# Fitting a helical minibinder to a DUF4143 protein

The starting design is a 66-residue minibinder that lays three helices against a bacterial DUF4143 domain-containing protein.

Target sequence: MSVATVIKYIEYLKDSFIISEVSRYDIKGRKYIGSPHKYYFEDIGLRNARLNFRQLESSHIMENILFNELRYRGYNVDVGIVEKRILDNEGKFRRNTYEVDFIATLGSRKYYVQSALDMASQEKEEQEFSLRNIDDSFKNIVVVKDIIKVHRDEDGIVTIGLMDFLQNSTSLDF

Starting binder: MRRRLTPEQREISREIVRLWRRSEGDEERAILAKAILILFGIDPDDPENQRLGRVLMDRRVEFLMR

This is the structural model for those sequences.
């Protein structure tokens, strides 16, 4: 494959991307939080990561893929924030803040979407724990990199593999 | 997101769609699949990413057609 050919197609693809700003939303308080905002770059590969702007982690790549897919499907996408009081080791209540990667909304439809690199990771447990602290009845989805069979746990959290998520336009409703 | 595209950018997007949809263009599809992997920061030379690259392009083309 020639370098000139690859560069031409990359330039074609880059011209159709834009930078998206993603707001943070307090799920319990039902309000947007001011700055800082979270940014997802829709054409991040060559310009930002490869040109020494900053190094991308595998989890950030996964999140960027999901952000783009949710936007492709027409959803408004926010980052969710959940505060919960928990009992610490000293027996005192403390406020913990949990992040939900994506709140996807379209009309009356709302979905909470988390990502994790694999089924067995501590990241997956943490992502599921954040979802369990949401006290409404909207659908909770965890997308993992692994190839798995779609399943729903006892709390109603749906786990789906990235490839199945991308290839099925109705996958938010599985 | 497409509301910010110039007429020139929209024409380039149509060319990408045409290149992707050509049934005889397996070489062009492979190149485009690698290009979108590069844009996401994914190793385009890892054989395990070839299917992901094609899937990401399918999703991108579907978006560009709207």
């Amino acid at each position: 494959m020639s370098v000139a050919t690859v560069i031409k197609y990359i330039e074609y693809l880059k011209d159709s991307f834009i930078i998206s700003e993603v707001s943070r939303y307090d799920i319990k308080g039902r309000k947007y939080i001011g700055s800082p905002h979270k940014y997802y770059f829709e054409d991040i590969g060559l310009r930002n990561a490869r040109l020494n702007f900053r190094q991308l982690e595998s989890s950030h790549i996964m999140e960027n893929i999901l952000f783009n897919e949710l936007r492709y499907r027409g959803y408004n996408v926010d980052v969710g924030i959940v505060e919960k009081r928990i009992l610490d080791n000293e027996g005192k209540f403390r406020r913990n803040t949990y992040e939900v990667d994506f709140i996807a909304t379209l009309g009356s439809r709302k979905y909470y979407v988390q990502s994790a690199l694999d089924m067995a990771s501590q990241e997956k447990e943490e992502q599921e724990f954040s979802l369990r602290n949401i006290d409404d009845s909207f659908k909770n989805i965890v997308v993992v990199k692994d190839i798995i069979k779609v399943h729903r746990d006892e709390d109603g959290i749906v786990t789906i593999g990235l490839m199945d998520f991308l290839q099925n336009s109705t996958s938010l409703d599985f | 997101m497409r509301r910010r595209l110039t007429p020139e950018q929209r024409e380039i997007s149509r060319e990408i769609v045409r290149l992707w949809r050509r049934s005889e263009g397996d070489e062009e599809r492979a190149i485009l699949a690698k290009a979108i992997l590069i844009l996401f920061g994914i190793d385009p030379d890892d054989p395990e990413n070839q299917r992901l690259g094609r899937v990401l392009m399918d999703r991108r083309v579907e978006f560009l057609m709207r």

Binder helices 1 and 2 cover the target's N-terminal helix, around Y9, I10, Y12 and L13. The end of helix 2 reaches target N64, I65 and N68, while helix 3 runs across target M163, L166 and Y72.

All structures and binding changes described here are computed predictions, not laboratory observations. Each step edits the best binder so far, called the reference, and only an improvement is carried forward.

## Helix 2 and its neighbors

Step 1 is F40Y, at the end of helix 2, where phenylalanine rests against target N64, I65 and N68. Its predicted effect is to improve binding, and it becomes the reference. The ring still meets target N64 and I65 and now hydrogen-bonds to N68, so tyrosine probably suits this mix of oily and polar surface.

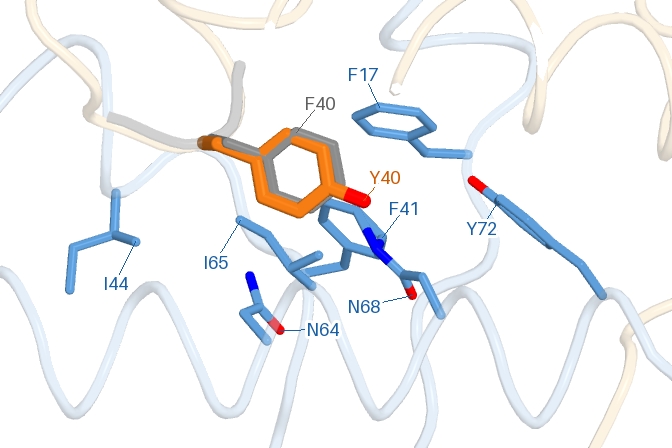
F40Y, with the old side chain gray, the new one orange and target residues, including N64, I65 and N68, blue. Dashes in these pictures mark polar contacts in a single prediction; only those that persist from model to model count as bonds in the text.

Step 2 pairs E27R with V55Y. E27 in helix 2 grazes target M1, and V55 in helix 3 nestles among target M163, L166 and Q167. In the model, the pair appears to compromise binding severely. No reliable pose emerges. Tyrosine may overfill the valine's space, though neither edit is tested alone.

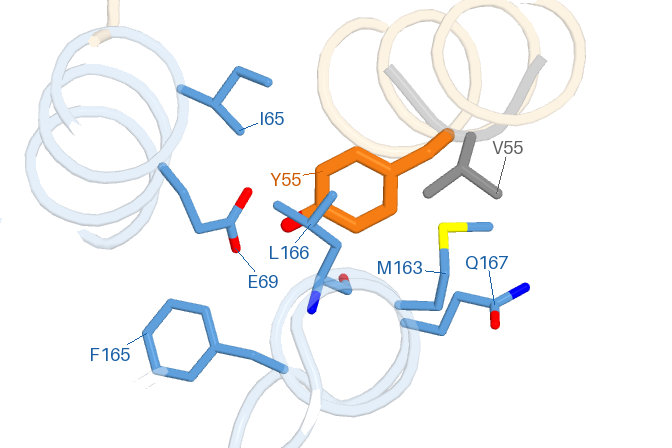
V55Y beside target M163, L166 and Q167.

Step 3 combines K34W and G41M. K34 in helix 2 brushes target M1, while G41 in the following loop lightly touches target G45, F53 and I61. Here predicted binding falls sharply, and the binder's placement becomes uncertain. Either large hydrophobic group could be crowding the surface.

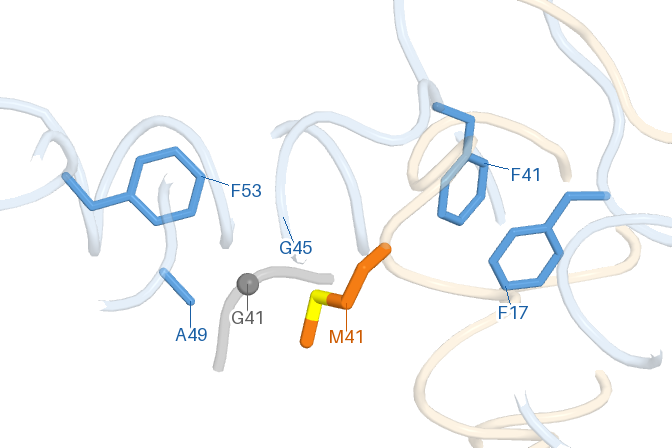
G41M near target F41, G45 and F53.

Step 4 makes A35I, where helix 2 meets target I10, and P44S, at a loop position with no lasting target partner. The edits leave a much weaker predicted binder, with no dependable pose. A branched side chain may not fit where alanine does, or losing proline may loosen the loop.

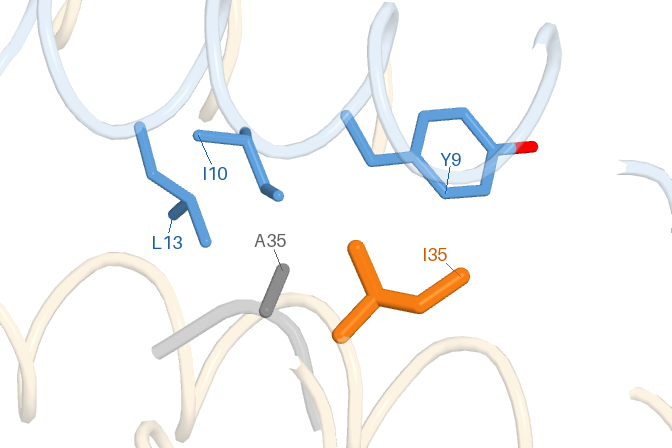
A35I beside target Y9, I10 and L13.

## Across the three-helix face

Step 5 brings L19I, I31Y, L39Y and R59Y. L19 touches target Y9 and Y12; I31 meets target M1, V6 and Y9; and L39 lies on target L13, K14 and F17. R59 forms a salt bridge with target E69. The computed effect is a large loss of binding, without a trustworthy structure. Removing the charge pair is one plausible cause among several.

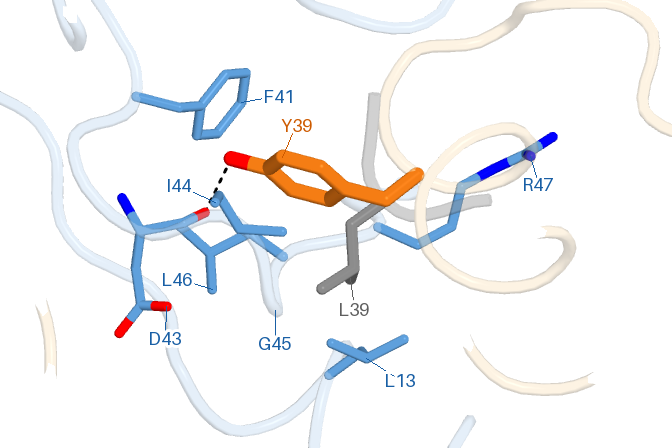
L39Y among target L13, F41, I44 and G45.

Step 6 is L56W, at a helix 3 leucine resting on target I65. By prediction, it appears to damage binding badly. The model cannot settle on a pose, perhaps because tryptophan's rigid double ring needs more room than this spot offers.

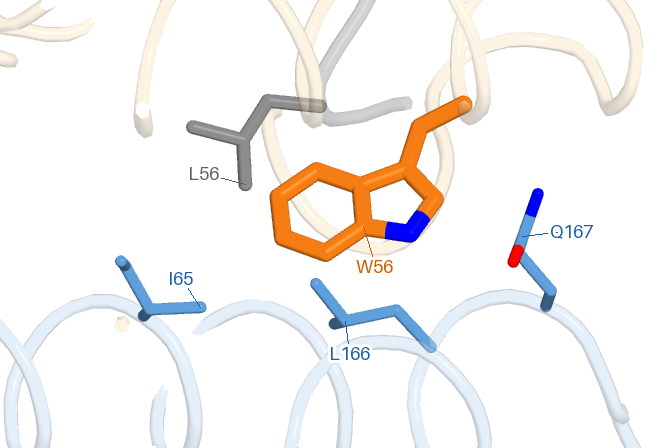
L56W near target I65, L166 and Q167.

Step 7 combines Y40G, G41A, L52S and R60Y. Y40 hydrogen-bonds to target N68, G41 skims target G45, L52 sits on target M163, and R60 hydrogen-bonds to target S16 and Y72. Here modelled binding drops steeply, and the arrangement is unresolved. Trimming Y40 and L52 probably costs packing, but the four effects cannot be separated.

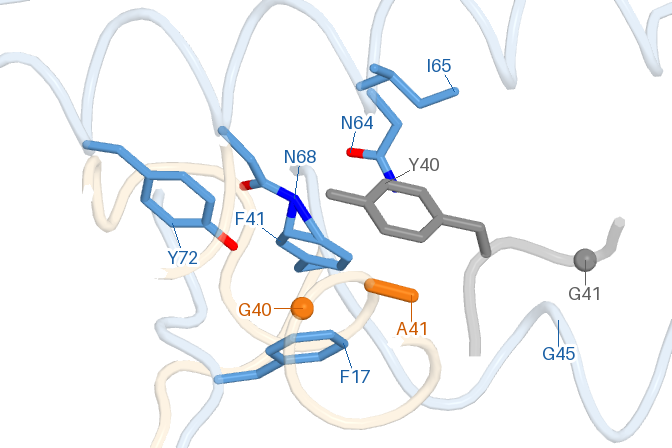
Y40G and G41A with target G45, N64, I65 and N68.

Step 8 is I16L, where helix 1 lies against target Y12 and L13. It leaves the binder far weaker in the prediction. There are no reliable contacts to explain why. The two side chains are the same size, so branching may matter in this version of the binder.

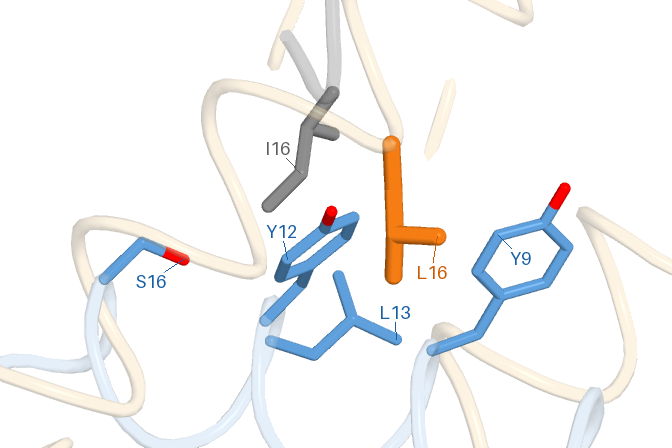
I16L beside target Y9, Y12 and L13.

## Around target F17 and Y72

Step 9 introduces L19R, L39R, R60H and F63Y. The leucines lie along the target's N-terminal helix, R60 bridges target S16 and Y72, and F63 leans on that same Y72. The predicted effect is better binding, so all four edits enter the reference.

R19 hydrogen-bonds to target Y9. R39 keeps touching target K14 and F17 while bonding to the backbone of E42. H60 preserves the bridge, and Y63 adds contact with target I18. Adding polar bonds while retaining much of the packing may explain the gain, but no single edit can claim it.

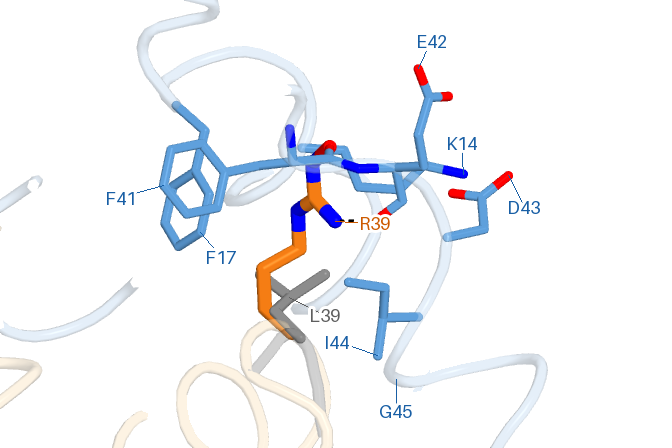
L39R with target K14, F17 and E42.

Step 10 pairs I42V, at a loop residue resting on target I61, with L64Y, where helix 3 grazes target S16. The calculation suggests that the pair compromises binding. Y64 gains a hydrogen bond to the backbone of target S16, but V42 scarcely reaches target I61, and H60 loses its bonds to target S16 and Y72. Those losses seem to outweigh the gain.

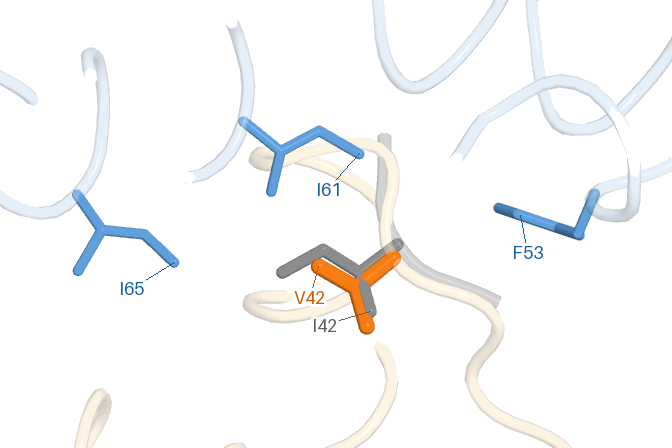
I42V near target F53, I61 and I65.

Step 11 makes E28M and H60K. E28 in helix 2 just reaches target Y9, while H60 bonds to target S16 and Y72 and touches F17. Here the edits lower predicted binding greatly. M28 has no stable partner, K60 keeps only packing against target Y72, and Y63 loses target I18. Flexible lysine may be a poor bridge, although E28M could contribute.

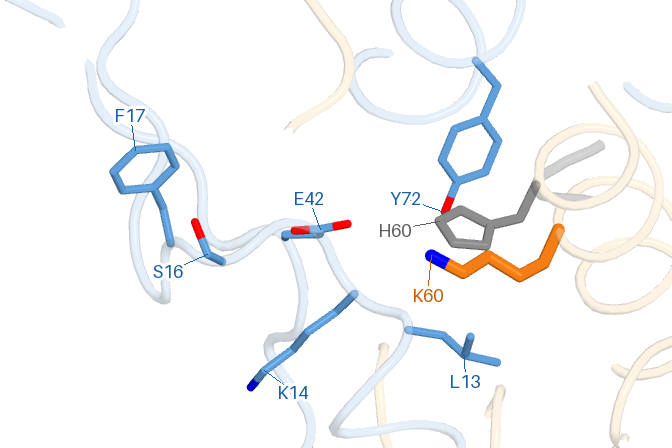
H60K with target S16, F17 and Y72.

Step 12 combines M1Y, A35I, D43I and Y63W. Binder M1 brushes target I19 and S20, A35 now meets target Y9, loop residue D43 touches target F53, and Y63 spans target I18 and Y72. The result is expected to be a much weaker binder. With no credible pose, the cause stays open, though all four edits add bulk.

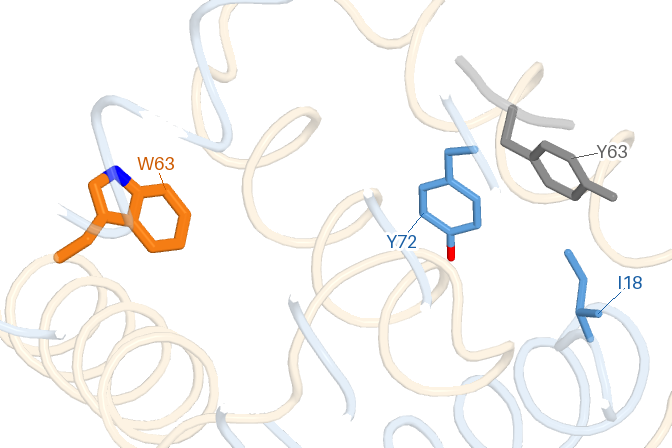
Y63W beside target I18 and Y72.

Step 13 is R39I, replacing the arginine that lies on target K14 and F17 and bonds to the E42 backbone. It does essentially nothing to predicted binding, so R39 stays. Isoleucine touches target I10, L13, K14, F17 and F41, and its backbone bonds to that of target G45. These contacts apparently compensate, suggesting that position 39 does not need a charge.

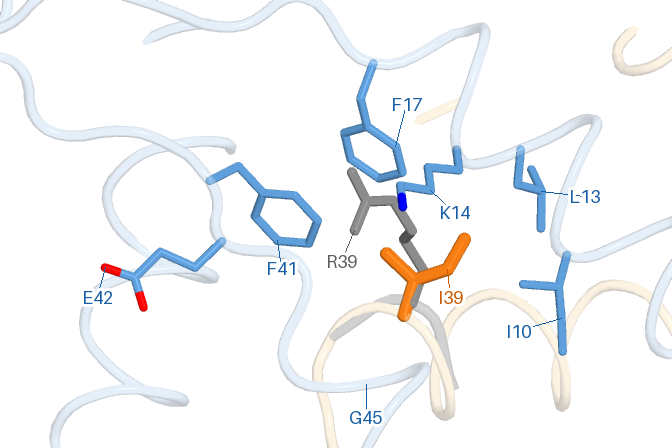
R39I among target I10, L13, K14, F17 and F41.

Step 14 is Y63V, at the helix 3 ring spanning target I18 and Y72. In the model, it appears to weaken binding. Valine keeps target Y72 but loses I18, which binder R3 now touches. The reach of an aromatic ring is probably useful here.

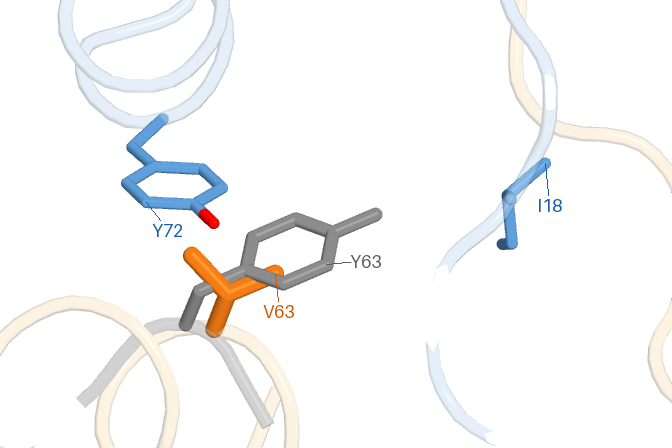
Y63V beside target I18 and Y72.

Step 15 pairs I16L with H60F. I16 rests on target Y12, and H60 links target S16 and Y72. Here predicted binding rises, and both edits join the reference.

The pose shifts. L16 meets target Y9, while F60 trades hydrogen bonds for packing against target I10, L13, K14 and Y72. Binder I12 gains target Y9 and L13, and R19 loses its bond to that tyrosine. Burying the phenyl ring may favor this new seating. I16L was very costly alone in step 8, so its effect seems to depend on its surroundings.

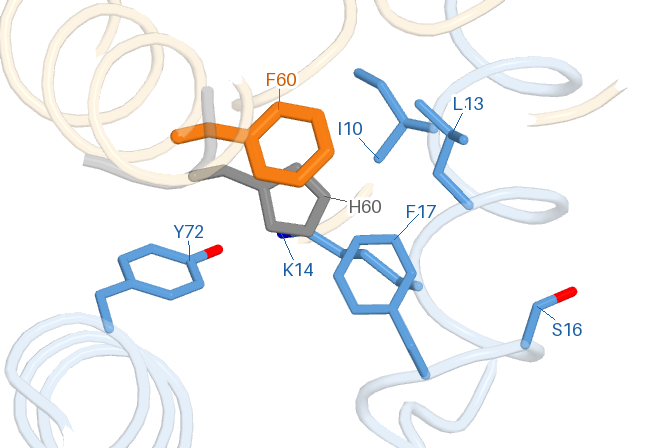
H60F among target I10, L13, K14 and Y72.

## The loop and its flanking helices

Step 16 brings I42V, L52Y, L56I and M57L. I42, L52 and L56 touch target I61, M163 and I65 respectively, while M57 has no consistent partner. The edits leave a far weaker predicted binder that cannot be placed reliably. Reshaping several hydrophobic contacts at once may spoil their fit.

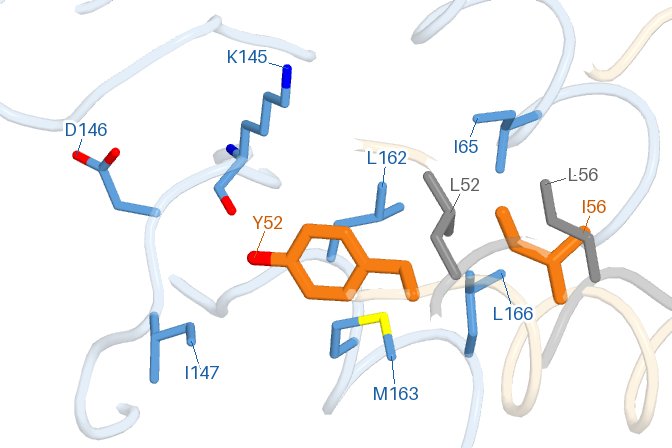
L52Y and L56I near target I65, M163 and L166.

Step 17 is L32R, where helix 2 now sits against target V6. Its computed effect is to reduce binding drastically. No convincing pose remains, plausibly because a charged group is costly to bury against valine.

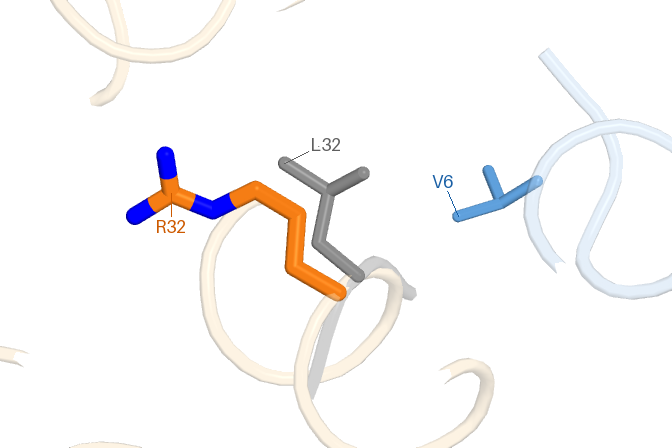
L32R beside target V6.

Step 18 is G41V, at the loop glycine whose backbone now hydrogen-bonds to target N48. By prediction, it appears to compromise binding heavily, and the pose is undetermined. Valine may crowd the target or resist a backbone turn that glycine makes easily.

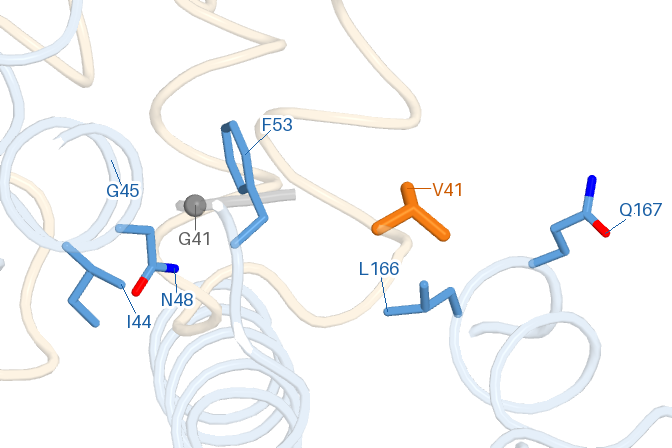
G41V near target G45, N48 and F53.

## What this target wants

The best design comes from step 15 and is predicted to bind far better than the start. Relative to the starting sequence, it carries I16L, L19R, L39R, F40Y, R60F and F63Y.

Final binder: MRRRLTPEQREISRELVRRWRRSEGDEERAILAKAILIRYGIDPDDPENQRLGRVLMDRFVEYLMR

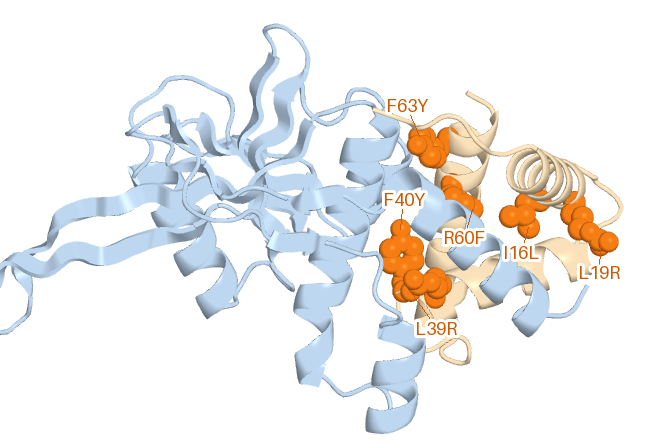
The final complex, with the target pale blue, the binder pale orange and side chains that differ from the start as orange spheres.

The predictions favor hydrophobic cover for the target's N-terminal helix, supplied by binder I12, L16, L32, A35 and F60. They also favor aromatic rings that reach several partners: Y40 packs against target N64 and I65 while bonding to N68, and Y63 finally spans target F17 and Y72. Position 60 can bridge by hydrogen bonds with arginine or histidine, or pack with phenylalanine in the shifted pose. Position 39 accepts arginine or isoleucine about equally.

Elsewhere, the favored design keeps medium-sized aliphatic residues at 42, 52, 55 and 56 against target I61, I65, M163 and L166, along with the R59 salt bridge to target E69.

Single edits argue against arginine at 32, valine at 41 or 63, and tryptophan at 56. Every variant that replaces G41 fares much worse, so the predictions favor keeping glycine there. Isoleucine at 35, valine at 42 and lysine at 60 also look unfavorable, though less certainly, because each appears only alongside other edits.